Fitting a Helical Minibinder to a DUF1643 Protein

A surface that mixes aromatic and aliphatic side chains with charged ones poses a double problem: a binder must cover the nonpolar groups without leaving the neighboring charges cut off from water and unpaired. The target here, a DUF1643 domain-containing protein from Erysipelotrichaceae, presents such a surface to a 65-residue minibinder. All structures and outcomes below are computed, so statements about binding describe the quality of a modelled interface and rest on no experiment.

The target sequence is: METTNSNQLFHPENDGMIYQNSPDNKARFVLGTRGNNPLIVMSINPSVGAPDVKSPTVGTVEHIAKDYGYDSWIILCLYPQRATHLDELDEMTNPNWVKENEKVIREVFAQYPDHKIWAAWGTHYKHRYYFPELLSSIAKIAEEYYESWMHYGPLDEGYLPQYCLYLDNGEGWYPYDVNKLLSQSF

The starting binder is: MSKKEKKERRKELKEDLGFNTRLLALLIAWIEDDEIEKGIPATKKELEAAVGHIQHMIASIKALQ

This is the structural model for those sequences.
């Protein structure tokens, strides 16, 4: 199984989990578990989640993955800065974090091409001016690997996928047209 | 630096320049929409971000010279 992951995605010291952060731990580029059919999630930004720290988002993703028959899960983010509250996000992107985030996203998509990506960034997308550019770049990488997008449950205002979904509402999965979002003005 | 390395470095610099140019344009549009639509003036942090993008653009241009 290690030979199917890039060297940057595999961390043997993390009990076989997928995890990569910045040296100062202010950014997280990927968190997940190993498997052949992962639920791949694109969220807005990470909070406290790590191999030894389960955030509420990780708990929800893990629950949904089990309920829909995925054998693993992978959480990616539009911007990798750790922050529990969106107001803590820096007003300007860190260019090195953006480059590393896109590199890691490319590695995940290369390992799981022709997959469906759960768009889950929510209305948080409108909290900083830079999210449309970040999503545009990620969507181009997704096209390169024949990834498609999906959302769970109803959309929020402005054609935005919901940040957190509860399966007990019986909502289900729907195709998501990321280019439709990108064509909208602020 | 080899010829290949110089060519790759110039590609990276042009990509960095493009990235900061697009982000600055989005930020300016963001500020204008807030002021025109909502009457909200640019914050100090938004103006500092604009300066930051300009500084990165200058650095990229100088490195391409």
């Amino acid at each position: 199984m290690e030979t199917t992951n890039s060297n940057q995605l595999f961390h043997p010291e993390n009990d076989g989990m997928i995890y990569q952060n910045s040296p100062d731990n202010k950014a997280r580029f990927v968190l997940g578990t190993r498997g052949n059919n992962p639920l791949i999630v694109m969220s807005i930004n990470p909070s406290v989640g790590a191999p030894d720290v389960k955030s509420p988002t990780v708990g929800t993703v893990e629950h949904i993955a089990k309920d829909y028959g995925y054998d693993s899960w992978i959480i990616l983010c539009l911007y990798p800065q750790r922050a529990t509250h969106l107001d803590e996000l820096d007003e300007m992107t860190n260019p090195n974090w953006v480059k590393e985030n896109e590199k890691v996203i490319r590695e995940v998509f290369a390992q799981y091409p022709d997959h469906k990506i759960w768009a889950a960034w929510g209305t948080h997308y409108k909290h900083r001016y830079y999210f449309p550019e970040l999503l545009s770049s990620i969507a181009k990488i997704a096209e390169e690997y024949y990834e498609s997008w999906m959302h769970y449950g109803p959309l929020d205002e402005g054609y935005l996928p919901q940040y957190c979904l509860y399966l007990d509402n019986g909502e289900g999965w729907y195709p998501y047209d990321v280019n439709k979002l990108l064509s909208q003005s602020f | 630096m080899s010829k290949k390395e110089k060519k790759e470095r110039r590609k990276e610099l042009k990509e960095d320049l493009g990235f900061n140019t697009r982000l600055l344009a989005l930020l300016i549009a963001w500020i204008e929409d807030d002021e025109i639509e909502k009457g909200i003036p640019a914050t100090k942090k938004e103006l500092e971000a604009a300066v930051g993008h300009i500084q990165h653009m200058i650095a990229s241009i100088k490195a391409l010279q």

The binder engages the target with two helices. Helix 1 lies against a patch that includes target Y129, Y130, E133 and L134, while helix 2 faces target E91, M92 and P95. Each mutant is built from and compared with the best design so far, called the reference, which at first is the starting binder. Edits always refer to binder residues.

The first mutant is L23I/A49N. In helix 1, L23 rests against target Y129, Y130 and E133, and in helix 2, A49 meets target M92. The pair is predicted to weaken binding and is dropped. No reliable bound arrangement emerges, so the new contacts are unknown. Isoleucine branches close to the backbone and asparagine brings a polar amide toward a methionine, and either could spoil the fit.

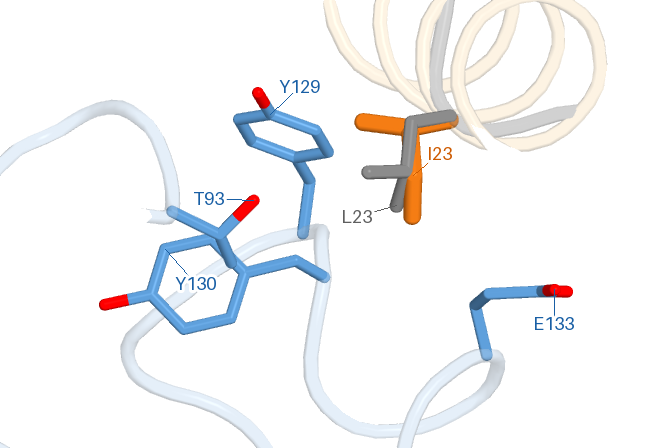
L23I overlaid on the reference pose, with the old side chain gray, the new one orange, and target T93, Y129, Y130 and E133 blue. Throughout, dashed lines are the polar contacts of just the one model drawn; a bond that most other predictions lack is treated as absent in the text.

D33E/E37K alters two acidic residues farther along helix 1. D33 only grazes target F186, and E37 has no lasting contact with the target. Predicted affinity is about the same, so the reference stays. The mutant cannot be placed with confidence, though a neutral result seems reasonable for such peripheral positions.

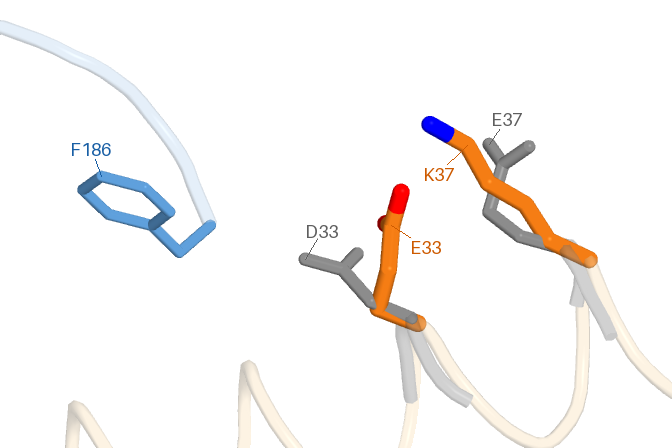
The D33E/E37K edits, shown with target F186.

In K7E/W30F, both in helix 1, K7 has no steady partner, whereas W30 lies across target K126, H127, R128, Y129 and F186. The combination is computed to be unfavorable, and its bound geometry is uncertain. Shrinking a well-engaged indole to a phenyl ring is the likelier cause, but this mutant cannot separate it from the charge reversal.

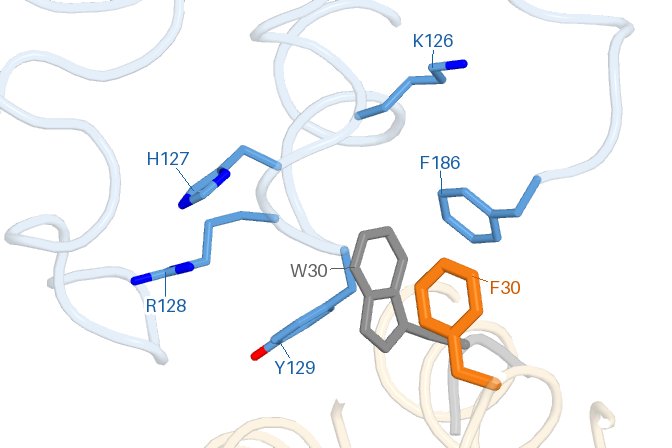
W30F overlaid on the reference pose beside target K126, H127, R128, Y129 and F186.

W30F/E46L combines the same ring change with an edit in helix 2, where E46 sits near the like charge of target E91. Predicted affinity is lower, and the model offers no dependable contacts. If removing the acid relieves any repulsion, that is apparently insufficient in this pairing.

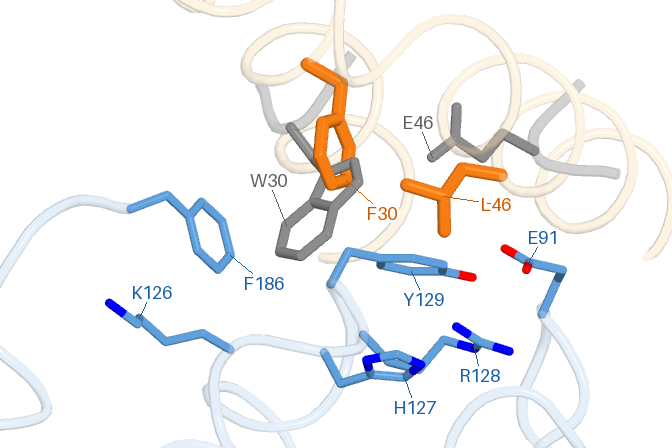
W30F/E46L overlaid on the reference pose, with target E91, K126 through Y129, and F186.

D16A/L23Q removes the helix 1 aspartate that forms a salt bridge with target K99 and replaces the leucine lying against target Y129, Y130 and E133. These edits are predicted to weaken binding, and the starting binder remains the reference. Without a trustworthy structure, the lost ion pair and the cost of burying an amide beside the tyrosines are both plausible explanations.

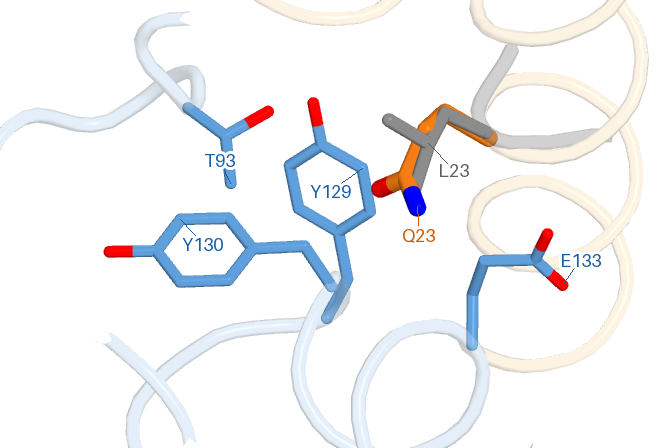
L23Q with target T93, Y129, Y130 and E133.

F19R/L23M changes successive turns of helix 1. F19 contacts target V98, E133 and L134, next to the tyrosine patch covered by L23. Predicted affinity is much higher, and this mutant becomes the reference. R19 still lies against target V98 and E133, but it also forms salt bridges with E102 and E133 and a hydrogen bond to S137. M23 keeps the leucine's partners and reaches target L134, which position 19 has given up, while binder L26 gains contact with target P132.

Arginine probably suits this spot because its hydrocarbon stem can cover nonpolar surface while its guanidinium tip pairs with acids that phenylalanine cannot satisfy. Methionine is flexible and unbranched, unlike isoleucine, and nonpolar, unlike glutamine. The edits look complementary, although their separate contributions are unknown.

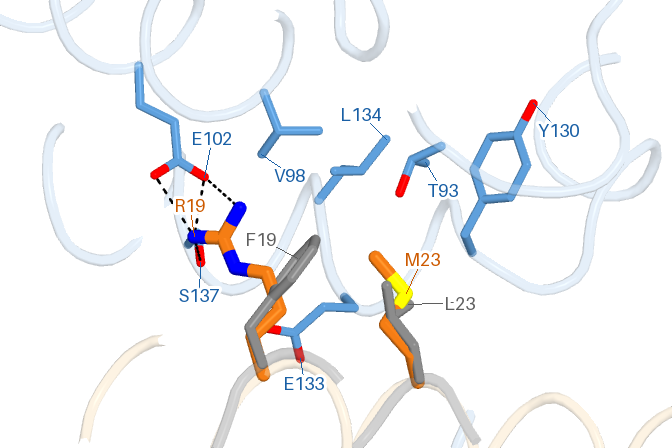
F19R/L23M among target T93, V98, E102, Y130, E133, L134 and S137.

H56R is a single edit in helix 2, where the histidine now only brushes target M92 and P95. It is computed to be strongly unfavorable, with no well-defined complex. Such light contacts do not explain so large an effect, though a long cation may be poorly accommodated beside these nonpolar residues.

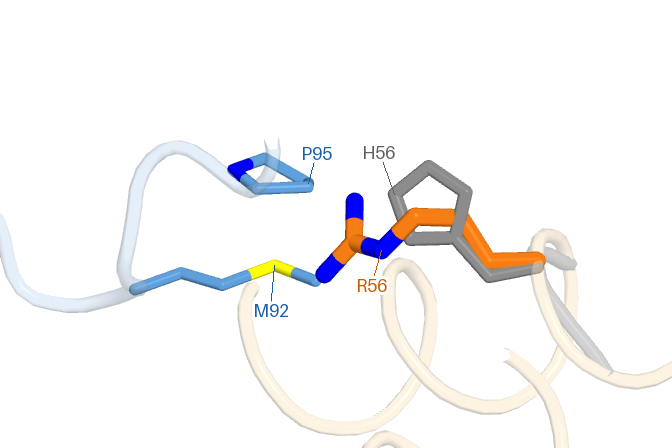
H56R overlaid on the reference pose near target M92 and P95.

L27A shortens a helix 1 side chain that leans on target Y129. This edit alone is predicted to weaken binding greatly. The mutant's placement is uncertain, but a methyl group cannot fill the space of a leucine. Since alanine is well suited to helices, lost packing is a more likely cause than lost helicity.

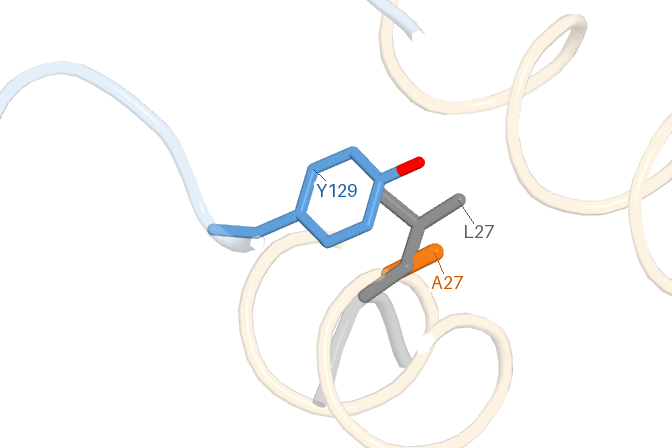
L27A overlaid on the reference pose next to target Y129.

R22L/K45P edits both helices. R22 lies against target E133 and forms a salt bridge with it, and K45 rests on target E91. Predicted affinity is far lower, and no clear binding geometry is found. Leucine cannot keep the ion pair, and proline lacks the backbone NH used in helical hydrogen bonding, so either edit could be responsible.

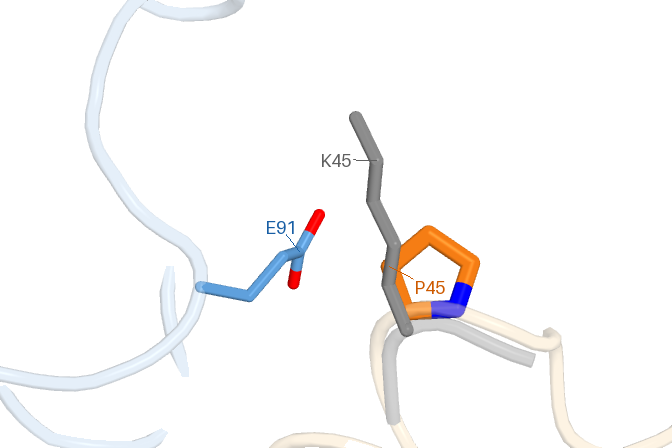
K45P, shown with target E91.

K45N/H53F stays within helix 2. K45 adjoins target E91, while H53 touches target M92 and Y129 and hydrogen bonds to that tyrosine. The result is computed to be highly unfavorable, and the new contacts cannot be assigned. Phenylalanine keeps a flat ring but lacks the nitrogens needed for the hydrogen bond, and asparagine gives up lysine's reach and charge. Both losses may matter.

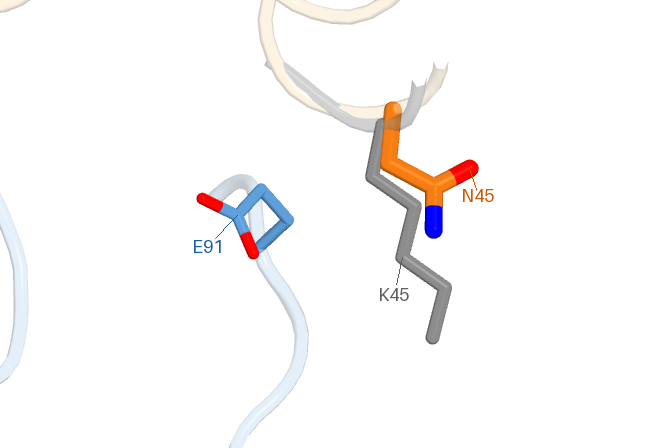
K45N overlaid on the reference pose beside target E91.

D33E is next made alone, in a reference where D33 has no persistent target contact. It is predicted to strengthen binding and is carried forward. The longer E33 just reaches target F186, and elsewhere binder E12 gains a salt bridge with target K99. The faint local contact explains little. Glutamate's greater helix propensity may help, but the neutral result of D33E/E37K suggests that any benefit depends on the surrounding sequence.

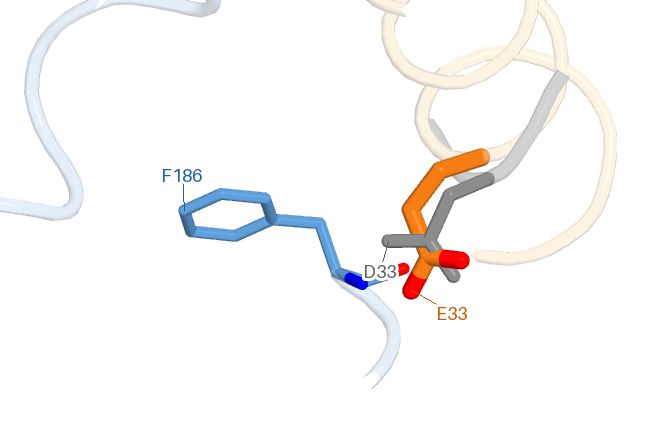
D33E, shown with target F186.

R19M/W30F replaces the arginine that engages target V98, E102, E133 and S137, along with the tryptophan spanning target K126 through Y129. Binding is predicted to weaken sharply. M19 touches only target E133, with no salt bridges or hydrogen bond. F30 contacts target H127, R128, Y129 and F186 but misses K126. Binder E33 settles against target F186, while M23 loses target L134. The dismantled polar network is a likely cost, though the smaller ring may share the blame.

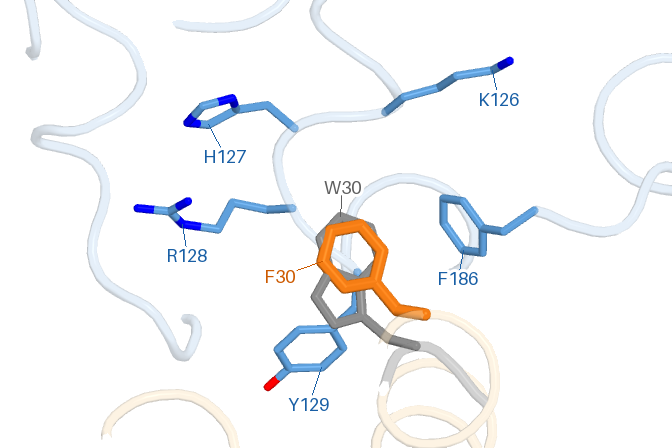
W30F with target K126, H127, R128, Y129 and F186.

W30F/H56R alters that same tryptophan together with the histidine at the edge of target M92 and P95. Predicted affinity is much lower, and the model does not settle on a complex. This agrees with the result for H56R alone and therefore says little about position 30.

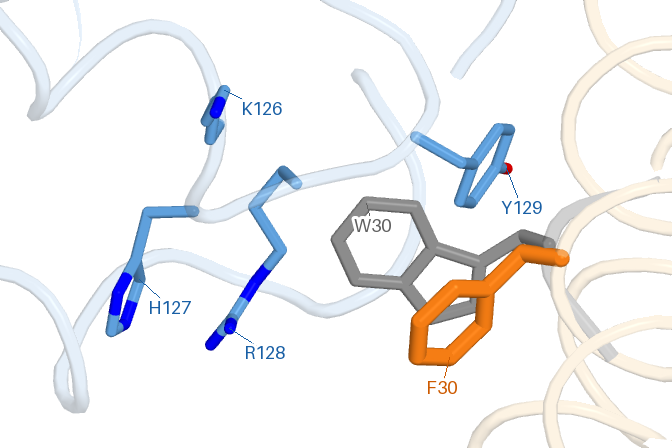
W30F overlaid on the reference pose with target K126, H127, R128 and Y129.

W30F by itself isolates the ring that covers target K126 through Y129. The edit is computed to be strongly unfavorable. Although its contacts cannot be read reliably, the result suggests that this reference depends on the broad indole surface to hold that part of helix 1 against the target.

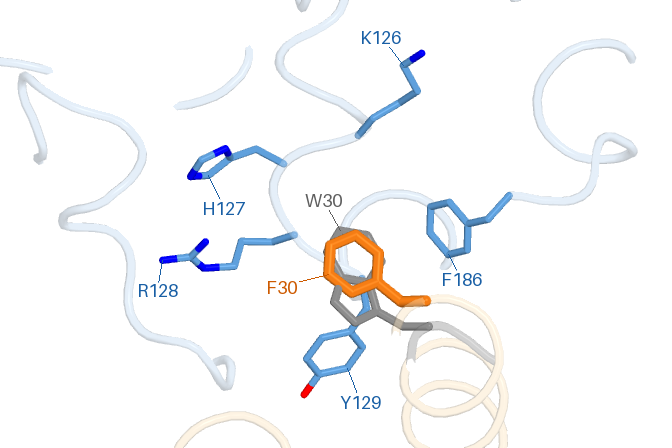
The single edit W30F beside target K126 through Y129 and F186.

D34K/E46L replaces two acids: D34 in helix 1, which has no regular target partner, and E46 in helix 2, close to the negative charge of target E91. The pair is computed to be favorable and becomes the reference. K34 makes no steady contact either, but L46 now lies against target Y129. Exchanging charge repulsion for nonpolar packing is a plausible reason, with the benefit perhaps masked earlier by W30F. A contribution from K34, through overall charge or helix stability, cannot be excluded.

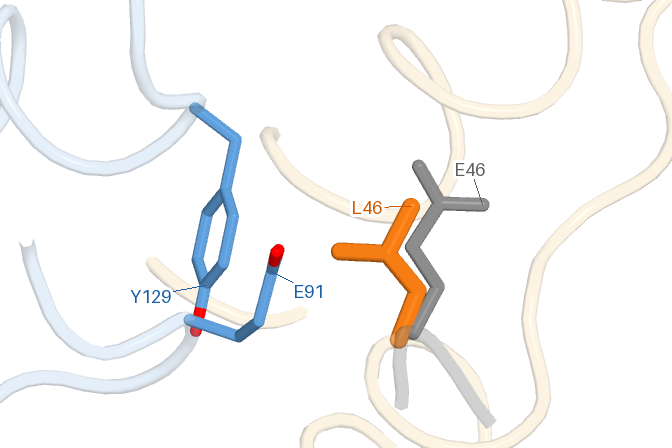
E46L with target E91 and Y129.

W30F/G52Q changes the tryptophan, here touching target K126 through Y129 and F186, and a helix 2 glycine that scarcely meets target M92. Predicted affinity is essentially unchanged, and the reference is retained. F30 loses target K126 and M23 loses target L134, while Q52 makes fuller contact with M92. Glutamine's added packing or better helix propensity may offset the smaller ring, or the improved reference may simply tolerate it better.

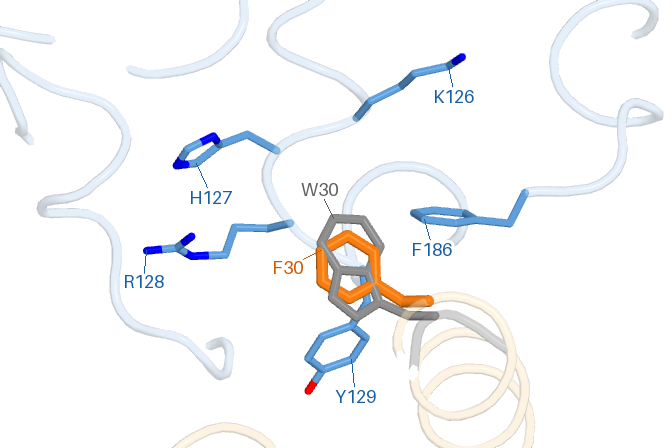
W30F shown against target K126, H127, R128, Y129 and F186.

The best design overall is therefore F19R/L23M/D33E/D34K/E46L, which has a confidently modelled interface and much higher predicted affinity than the starting binder.

Its sequence is: MSKKEKKERRKELKEDLGRNTRMLALLIAWIEEKEIEKGIPATKKLLEAAVGHIQHMIASIKALQ

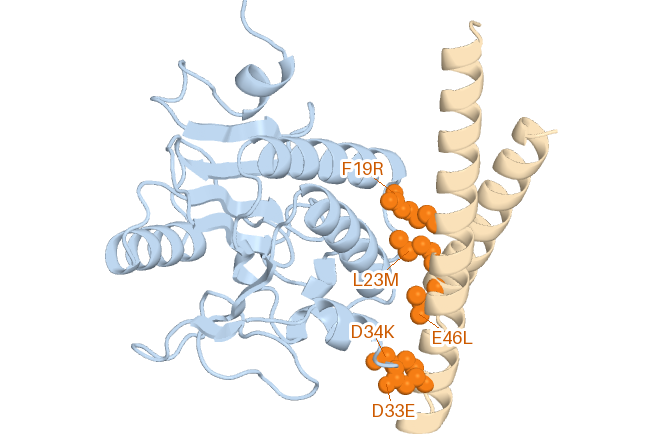
The whole final complex, with the target pale blue, the binder pale orange, and side chains that differ from the start as orange spheres.

Against this target, the predictions favor a binder that pairs with the acidic patch and surrounds Y129 with largely nonpolar side chains. On the charged side, binder R19 engages target E102, E133 and S137, R22 also pairs with E133, and D16 meets target K99. For packing, they favor a flexible methionine at 23 alongside that R19, leucines at 26, 27 and 46, and a broad tryptophan at 30. Helix 2 completes the interface with K45 on target E91, a small A49 on target M92, and H53 hydrogen bonding to target Y129. Glutamate at 33 and lysine at 34 belong to the preferred sequence without a clear role in contact.

The predictions argue most directly against trimming L27, placing arginine at 56, and shrinking W30, which is tolerated only alongside G52Q in the best design. With less certainty, because those edits come in pairs, they also discourage isoleucine or glutamine at 23, proline or asparagine at 45, asparagine at 49, an acid at 46, and removal of the polar groups at 16, 19, 22 and 53.